User: The target is a bacterial GIY-YIG domain-containing protein: MSIKLPYYVYFLQSIKHGSFYIGVTNNIERRIKEHNRGQSKSTVTKRPWELKKIEKFSSIEEAYQRERWLKRQKSRIIIEKIIEDKNNIGE

The starting nanobody, numbered sequentially along its chain, is: QVQLVESGGGLVQAGGSLRLSCAASGFNSSTYNMYWYRQAPGKEREWVAAIGGITGITEYADSVKGRFTISRDNAKNTVYLQMNSLKPEDTAVYYCYVRYFGEYWGQGTQVTVSA

This is the structural model for those sequences.
């Protein structure tokens, strides 16, 4: 039987530009460092990034489904509501 | 009602210093990125400095790096811009800015740096 590791949908905000980035990872700390070191083409120009929120999932499929849903909304307001939820893990 | 009010502008000789304040009201600014912009007459408004809400990481435009310092006092819901070694080219109206379910700008405070 396999050992299941948690997956995370994570929310970054560019400090300089204020734009949001949404991604999926099983290792938050490593992934944020990669973004801020310029190791991701989609995020390199708007560095530095600040982690604003994490959502935890037991499967990668659920995490990707959440990420796709968020990206389809194209709504800054939805992202801002999620980040302001009192259950903010990044506290 | 979300409101940003800048203060601390004025006339200063080149080489001098000023500290600008941005008092926020109508929301708790402590977890939001806060920004300073400036606009000289006939020019586009340009970004000057930013401070991250959660991390407190600061970023500056190249033209002010090493001379300006952005900071915040969350107890007073206020953001500051300490401006040192001022140059005539720093002359502008300085604006505080936040994205909080919309975009909000202060009315601005004039900074004039004489030679």
């Amino acid at each position: 039987m396999s050992i299941k590791l948690p997956y995370y949908v994570y929310f970054l905000q560019s400090i300089k530009h204020g734009s949001f980035y949404i991604g999926v990872t099983n290792n938050i700390e490593r992934r944020i460092k990669e973004h801020n070191r310029g190791q991701s083409k989609s995020t390199v120009t708007k560095r530095p990034w600040e982690l604003k929120k994490i959502e935890k999932f037991s499967s990668i499929e659920e995490a990707y489904q959440r990420e796709r849903w968020l990206k389809r909304q194209k709504s800054r307001i939805i992202i801002e509501k999620i980040i302001e939820d009192k259950n903010n893990i990044g506290e | 009602q979300v409101q940003l009010v800048e203060s601390g502008g004025g006339l200063v000789q080149a080489g001098g210093s000023l500290r600008l304040s941005c008092a926020a009201s109508g929301f708790n600014s402590s977890t939001y990125n806060m920004y300073w912009y400036r606009q000289a007459p006939g020019k586009e408004r340009e970004w000057v400095a930013a401070i991250g809400g959660i991390t407190g990481i600061t970023e500056y435009a190249d033209s002010v790096k090493g001379r300006f310092t952005i900071s915040r006092d969350n107890a007073k819901n206020t953001v500051y811009l300490q401006m040192n070694s001022l140059k005539p080219e720093d002359t502008a109206v300085y604006y505080c800015y936040v994205r909080y379910f919309g975009e909000y700008w202060g009315q601005g405070t004039q900074v004039t740096v004489s030679a």

Model: All structures and binding outcomes here come from computed models, with nothing measured.

User: What does changing the binder's tyrosine 32 to asparagine do?

Model: Predicted affinity rises, making this the working design. In CDR1, Tyr32 hydrogen-bonds to the target's Glu84, whereas Asn32 only grazes target Lys52. The binder's Tyr100 now settles against Glu84, so the smaller residue may help by making room.

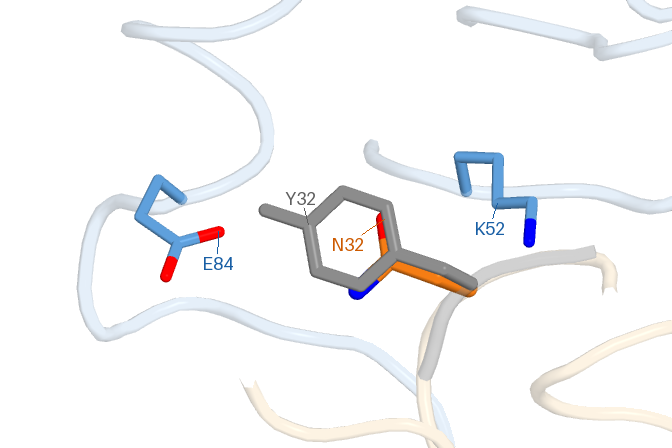
Tyrosine 32 to asparagine near target Lys52 and Glu84, with the old side chain gray, the new orange and target residues blue. These views use one predicted model apiece and draw its polar contacts as dashes; the description keeps to bonds found in a majority of the models.

User: What about glycine 52 to isoleucine with threonine 55 to proline?

Model: Predicted affinity falls sharply, and no reliable complex emerges. In CDR2, Gly52 sits lightly against target Ile15 and Glu50, while Thr55 hydrogen-bonds to Glu50 through backbone and side chain. Isoleucine may crowd the site, and proline lacks threonine's hydrogen-bond donors.

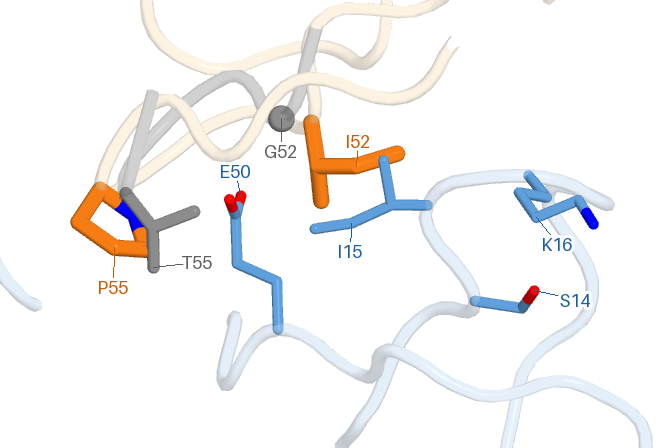
Glycine 52 to isoleucine and threonine 55 to proline, overlaid on the earlier pose near target Ile15 and Glu50.

User: And tyrosine 35 to histidine with arginine 99 to glutamate?

Model: This pair lowers predicted affinity. In CDR3, Glu99 replaces a like-charge pairing with a salt bridge to target Arg76. But CDR1's His35 keeps only the contact with target Lys16, losing tyrosine's hydrogen bond to the Ile15 backbone. That loss may outweigh the improved charge match.

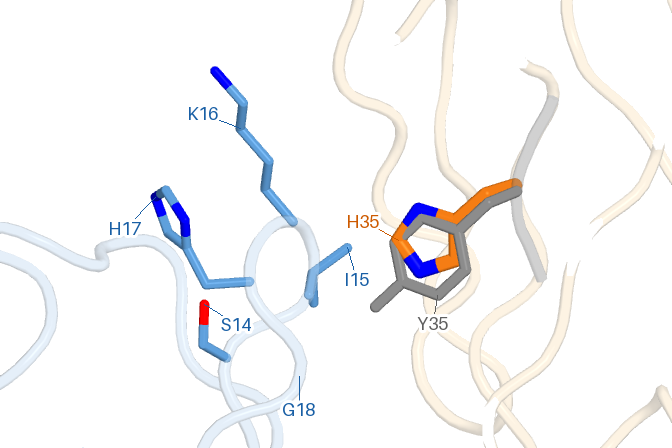
Tyrosine 35 to histidine beside target Ile15 and Lys16.

User: How does threonine 31 to serine fare with arginine 99 to phenylalanine?

Model: Predicted affinity falls. Phe99 rests against target Arg76 and Glu80 without charge repulsion, but CDR1's Ser31 loses the backbone hydrogen bond that Thr31 makes to target Lys52. Either edit could be responsible.

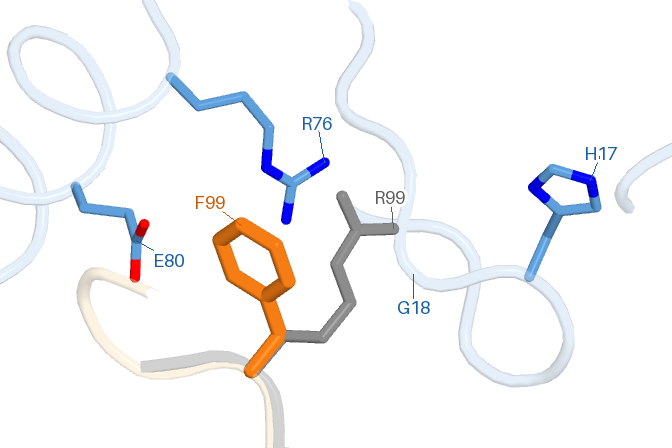
Arginine 99 to phenylalanine near target Arg76 and Glu80.

User: What follows from alanine 50 to tryptophan and phenylalanine 101 to arginine?

Model: A steep fall in predicted affinity, with the binder's placement uncertain. CDR2's small Ala50 touches target Ile15, where tryptophan may not fit. CDR3's Phe101 lies across target Ile77, Glu80 and Lys81, a helical surface whose hydrocarbon portions probably suit a ring better than a charge.

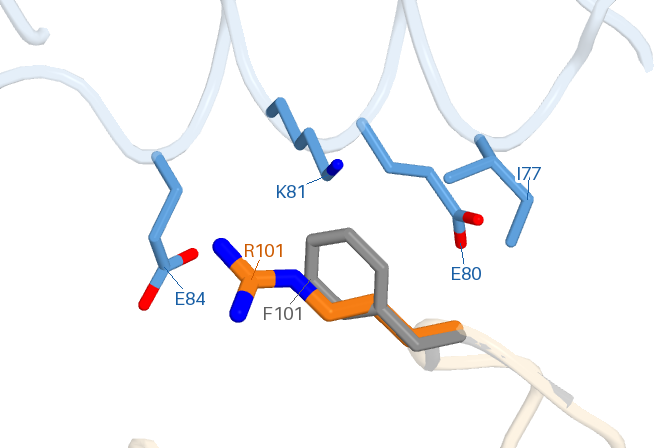
Phenylalanine 101 to arginine, overlaid on the earlier pose near target Ile77, Glu80 and Lys81.

User: What about glycine 52 to arginine alone?

Model: Predicted affinity drops steeply, and the model finds no dependable arrangement. Although target Glu50 offers an opposite charge nearby, the space beside it and Ile15 seems too tight for arginine. The loop may also need glycine's backbone freedom.

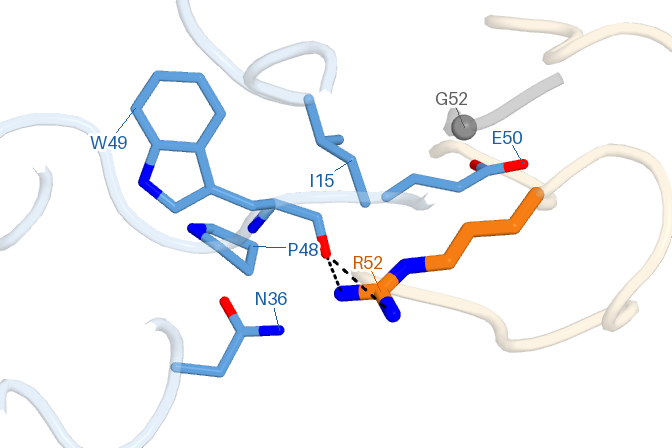
Glycine 52 to arginine near target Ile15, Pro48 and Glu50.

User: And tyrosine 35 to lysine with phenylalanine 101 to aspartate?

Model: Predicted affinity falls a long way, leaving no trustworthy structure. Both aromatic contacts give way to charges. Lys35 could be repelled by target Lys16, and Asp101 by target Glu80.

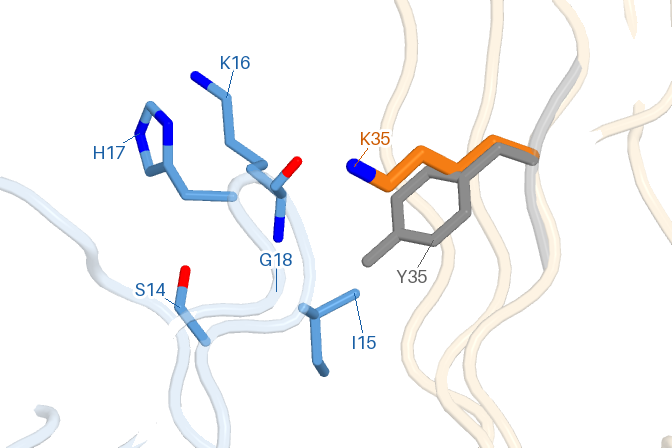
Tyrosine 35 to lysine, overlaid on the earlier pose near target Ile15 and Lys16.

User: What happens with threonine 55 to serine and phenylalanine 101 to histidine?

Model: The fall in predicted affinity is large. Ser55 preserves threonine's contacts with target Glu50. His101, however, leaves target Ile77, Glu80 and Lys81 to hydrogen-bond with Glu84, and binder Asn33 loses its bond to target Lys52. Losing phenylalanine's broad contact is the likelier cause.

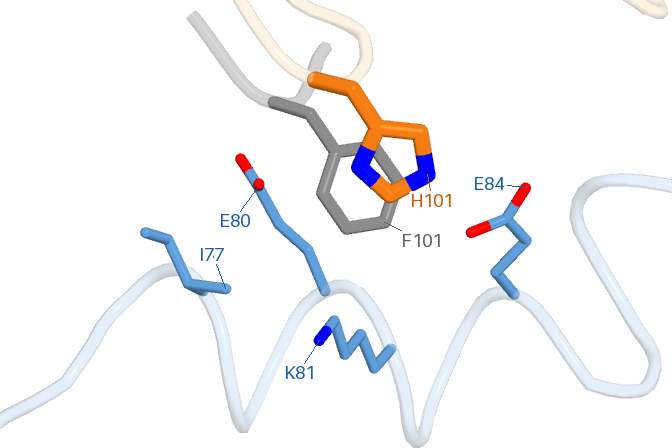
Phenylalanine 101 to histidine near target Ile77, Glu80, Lys81 and Glu84.

User: How about glycine 52 to leucine with arginine 99 to glycine?

Model: Predicted affinity falls heavily, with no clear docking. Leucine adds bulk where Gly52 approaches target Ile15 and Glu50. Gly99 gives up the side chain resting on target Arg76 and may loosen CDR3.

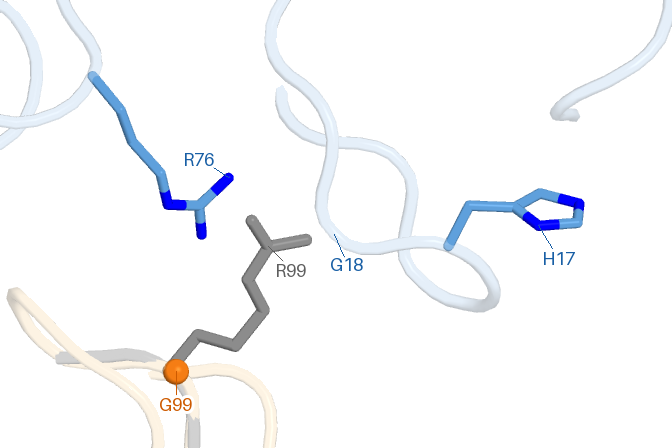
Arginine 99 to glycine, overlaid on the earlier pose near target Arg76.

User: What of asparagine 32 to tryptophan with asparagine 33 to tyrosine?

Model: Predicted affinity plunges, and the complex is unresolved. Asn32 only brushes target Lys52, but Asn33 hydrogen-bonds to it and to the target's Ser14 backbone. Adjacent large rings may overfill this part of CDR1.

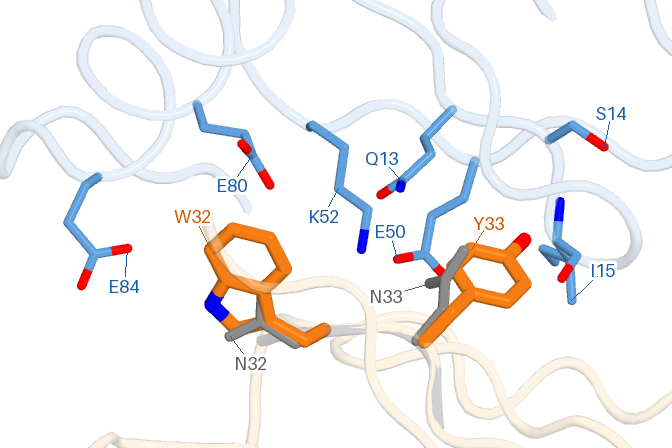
Asparagine 32 to tryptophan and asparagine 33 to tyrosine, overlaid on the earlier pose near target Ser14 and Lys52.

User: And asparagine 33 to serine with glycine 52 to histidine?

Model: Again predicted affinity falls sharply, without a credible binding geometry. Serine may be too short for Asn33's bonds to target Ser14 and Lys52, but histidine crowding Gly52's spot beside target Ile15 could be enough by itself.

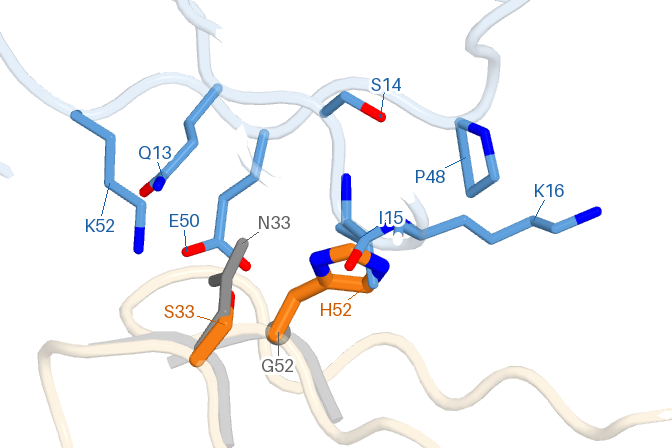
Asparagine 33 to serine and glycine 52 to histidine, overlaid on the earlier pose near target Ser14, Ile15 and Lys52.

User: What about asparagine 33 to proline with tyrosine 100 to arginine?

Model: Predicted affinity rises, and both edits enter the working design. Pro33 trades asparagine's hydrogen bonds for contact with target Gln13, so those bonds are dispensable here. In CDR3, Arg100 replaces tyrosine's hydrogen bond to target Glu84 with a salt bridge, a plausible source of the gain. Binder Arg99 also gains a backbone bond to target Arg76, while binder Ile54 stops nestling against target Glu50.

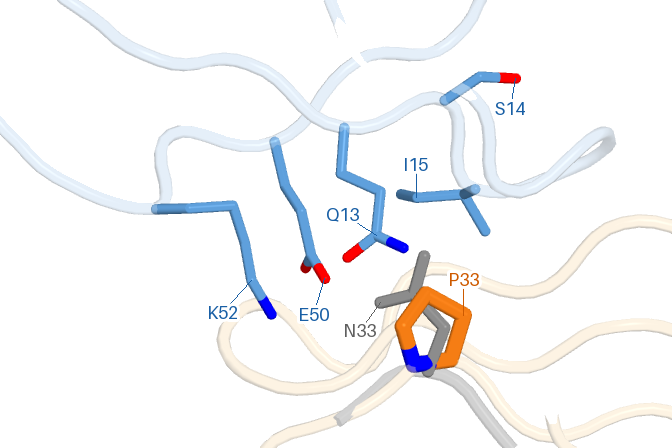
Asparagine 33 to proline near target Gln13, Ser14 and Lys52.

User: What do isoleucine 57 to proline and phenylalanine 101 to glycine do?

Model: They bring a large fall in predicted affinity, and no convincing fit. CDR2's Ile57 leans on target Ile15, and Phe101 now covers target Glu80, Lys81 and Glu84. The edits shrink the hydrophobic surface at both sites and may distort the loops.

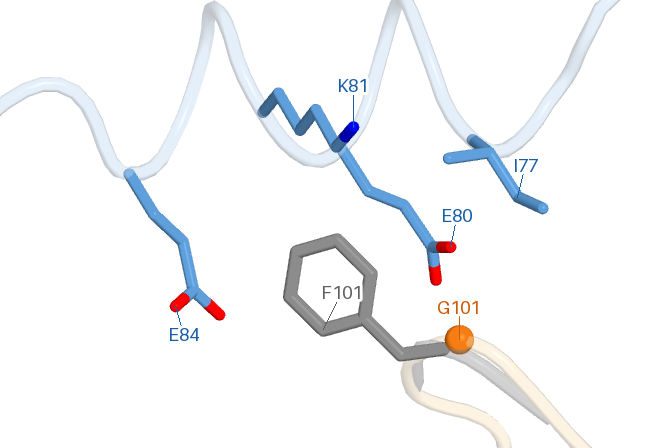
Phenylalanine 101 to glycine, overlaid on the earlier pose near target Glu80, Lys81 and Glu84.

User: And glutamate 59 to glutamine?

Model: Predicted affinity holds about steady, so the working design keeps Glu59. Either CDR2 side chain rests on target Pro48, suggesting that the charge matters little. Binder Tyr35 loses some contact with target Ile15, at no evident cost.

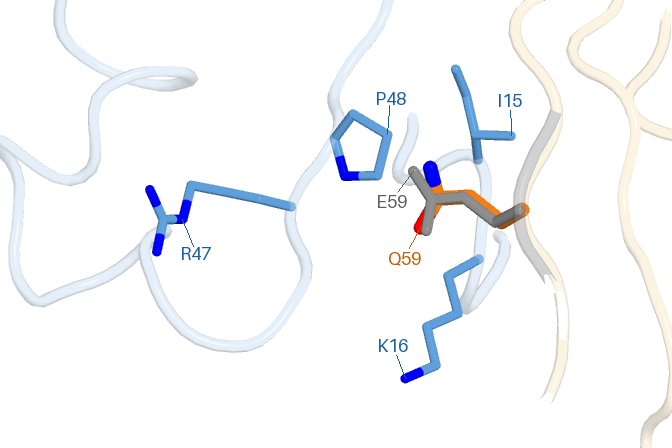
Glutamate 59 to glutamine near target Lys16 and Pro48.

User: How about threonine 31 to proline with isoleucine 54 to proline?

Model: Predicted affinity goes up, and the working design takes both. Pro31 retains the backbone hydrogen bond to target Lys52. In CDR2, Pro54 sits against target Glu50, giving up isoleucine's backbone bond to it and contact with Lys52. Binder Arg99's backbone bond to target Arg76 also disappears. The contacts don't explain the gain, though proline may stiffen the loops in a suitable shape.

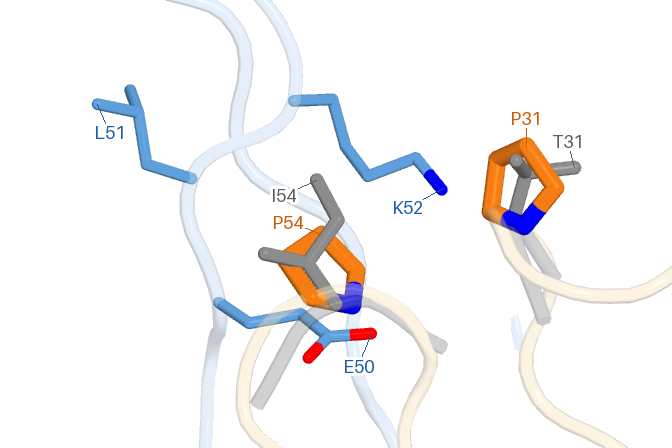
Threonine 31 to proline and isoleucine 54 to proline beside target Glu50, Leu51 and Lys52.

User: What about proline 31 to arginine with glycine 52 to arginine?

Model: Predicted affinity falls steeply, with the orientation undetermined. Arg31 puts a positive charge where Pro31 bonds to target Lys52. Arginine in place of Gly52 is already very costly alone, so this says little about position 31.

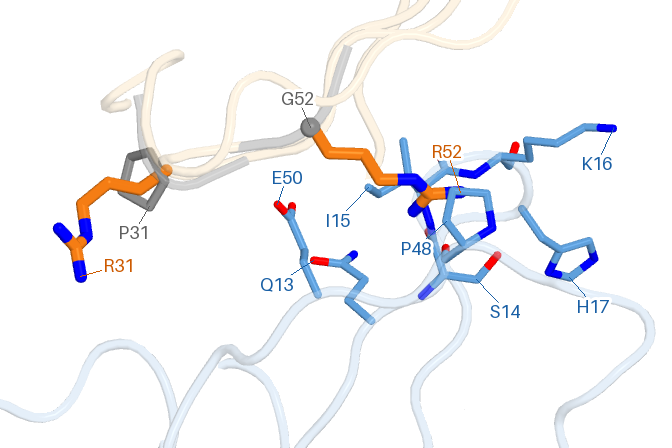
Proline 31 to arginine and glycine 52 to arginine, overlaid on the earlier pose near target Ile15 and Glu50.

User: And proline 31 to arginine with threonine 55 to aspartate?

Model: Predicted affinity drops far, and no reliable complex forms in the model. Aspartate replaces the hydroxyl bonded to target Glu50 with a like charge, while Arg31 could face target Lys52. Either repulsion might contribute.

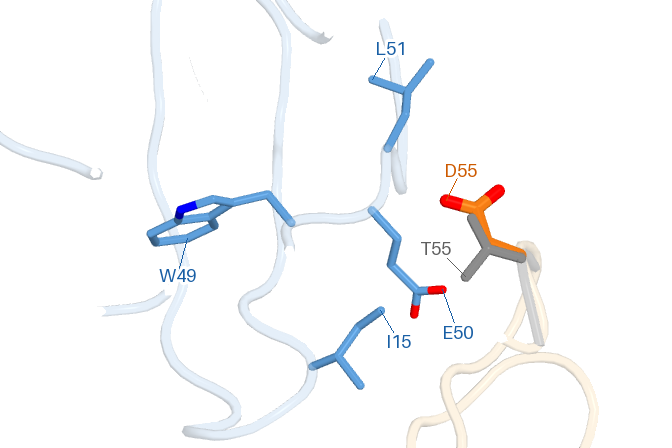
Threonine 55 to aspartate near target Glu50.

User: What comes of threonine 55 to glycine with arginine 100 to tyrosine?

Model: A large fall in predicted affinity. Gly55 loses threonine's hydrogen bonds and only skims target Glu50, while Tyr100 swaps the salt bridge to target Glu84 for a hydrogen bond and ring contact. Binder Pro54 and Phe101 slip off those respective glutamates, although Ile57 reaches target Pro48. Both anchors appear weakened.

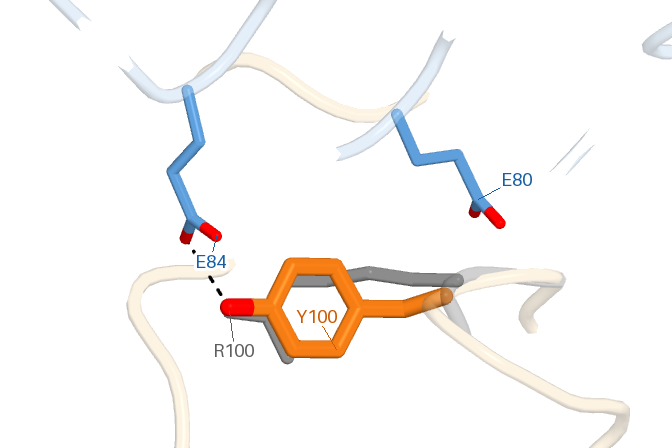
Arginine 100 to tyrosine near target Glu80 and Glu84.

User: What about asparagine 32 to tyrosine with proline 54 to isoleucine?

Model: Predicted affinity falls with these starting residues restored. Tyr32 regains its hydrogen bond to target Glu84, and Ile54 its backbone bond to target Glu50 and contact with Lys52. The contacts alone don't account for this, though it agrees with the earlier preference for Asn32.

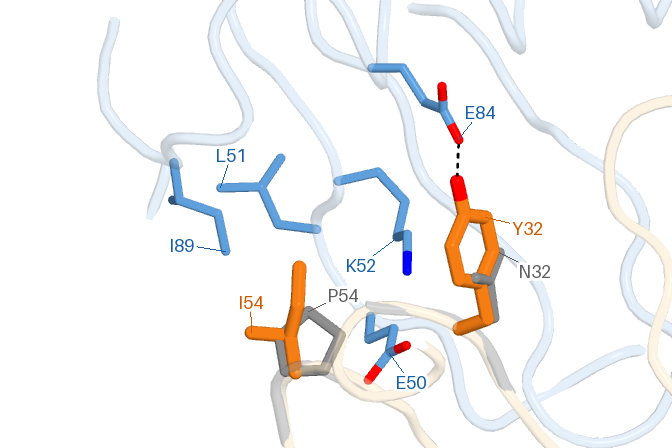
Asparagine 32 to tyrosine and proline 54 to isoleucine near target Glu50, Lys52 and Glu84.

User: Which design is best overall?

Model: The working design carrying Pro31, Asn32, Pro33, Pro54 and Arg100, which has a confidently modelled interface and far higher predicted affinity than the start: QVQLVESGGGLVQAGGSLRLSCAASGFNSSPNPMYWYRQAPGKEREWVAAIGGPTGITEYADSVKGRFTISRDNAKNTVYLQMNSLKPEDTAVYYCYVRRFGEYWGQGTQVTVSA

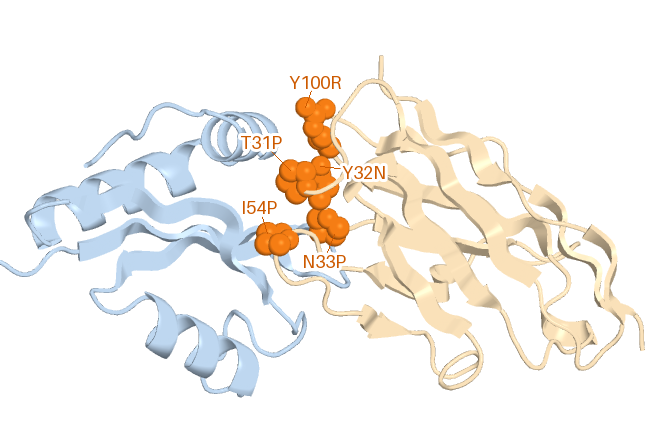
The whole final complex, with the target pale blue, the binder pale orange and side chains that differ from the start as orange spheres.

User: What does this target want from a binder?

Model: Along the target's helical face, the predictions favor a hydrophobic ring, Phe101, across Ile77, Glu80, Lys81 and Glu84, with positively charged Arg100 pairing with Glu84. At target Glu50, they favor a small hydroxyl side chain, Thr55, supported by backbone bonds from it and binder Gly53. Around target Ile15 and Lys16, the binder uses Tyr35's hydrogen bond and the nonpolar surfaces of Ile57 and framework Trp47.

Compact residues suit binder positions 31 to 33 and 54, with Pro31's backbone holding target Lys52. Position 59 accepts glutamate or glutamine, and designs replacing Arg99 bring no gain despite its like-charged neighbor.

The predictions argue against bulk at binder Gly52, large rings at 32 and 33, and replacing Tyr35, Phe101 or the hydroxyl at 55. Most of these warnings come from paired edits, so they are less certain than the case against arginine at 52.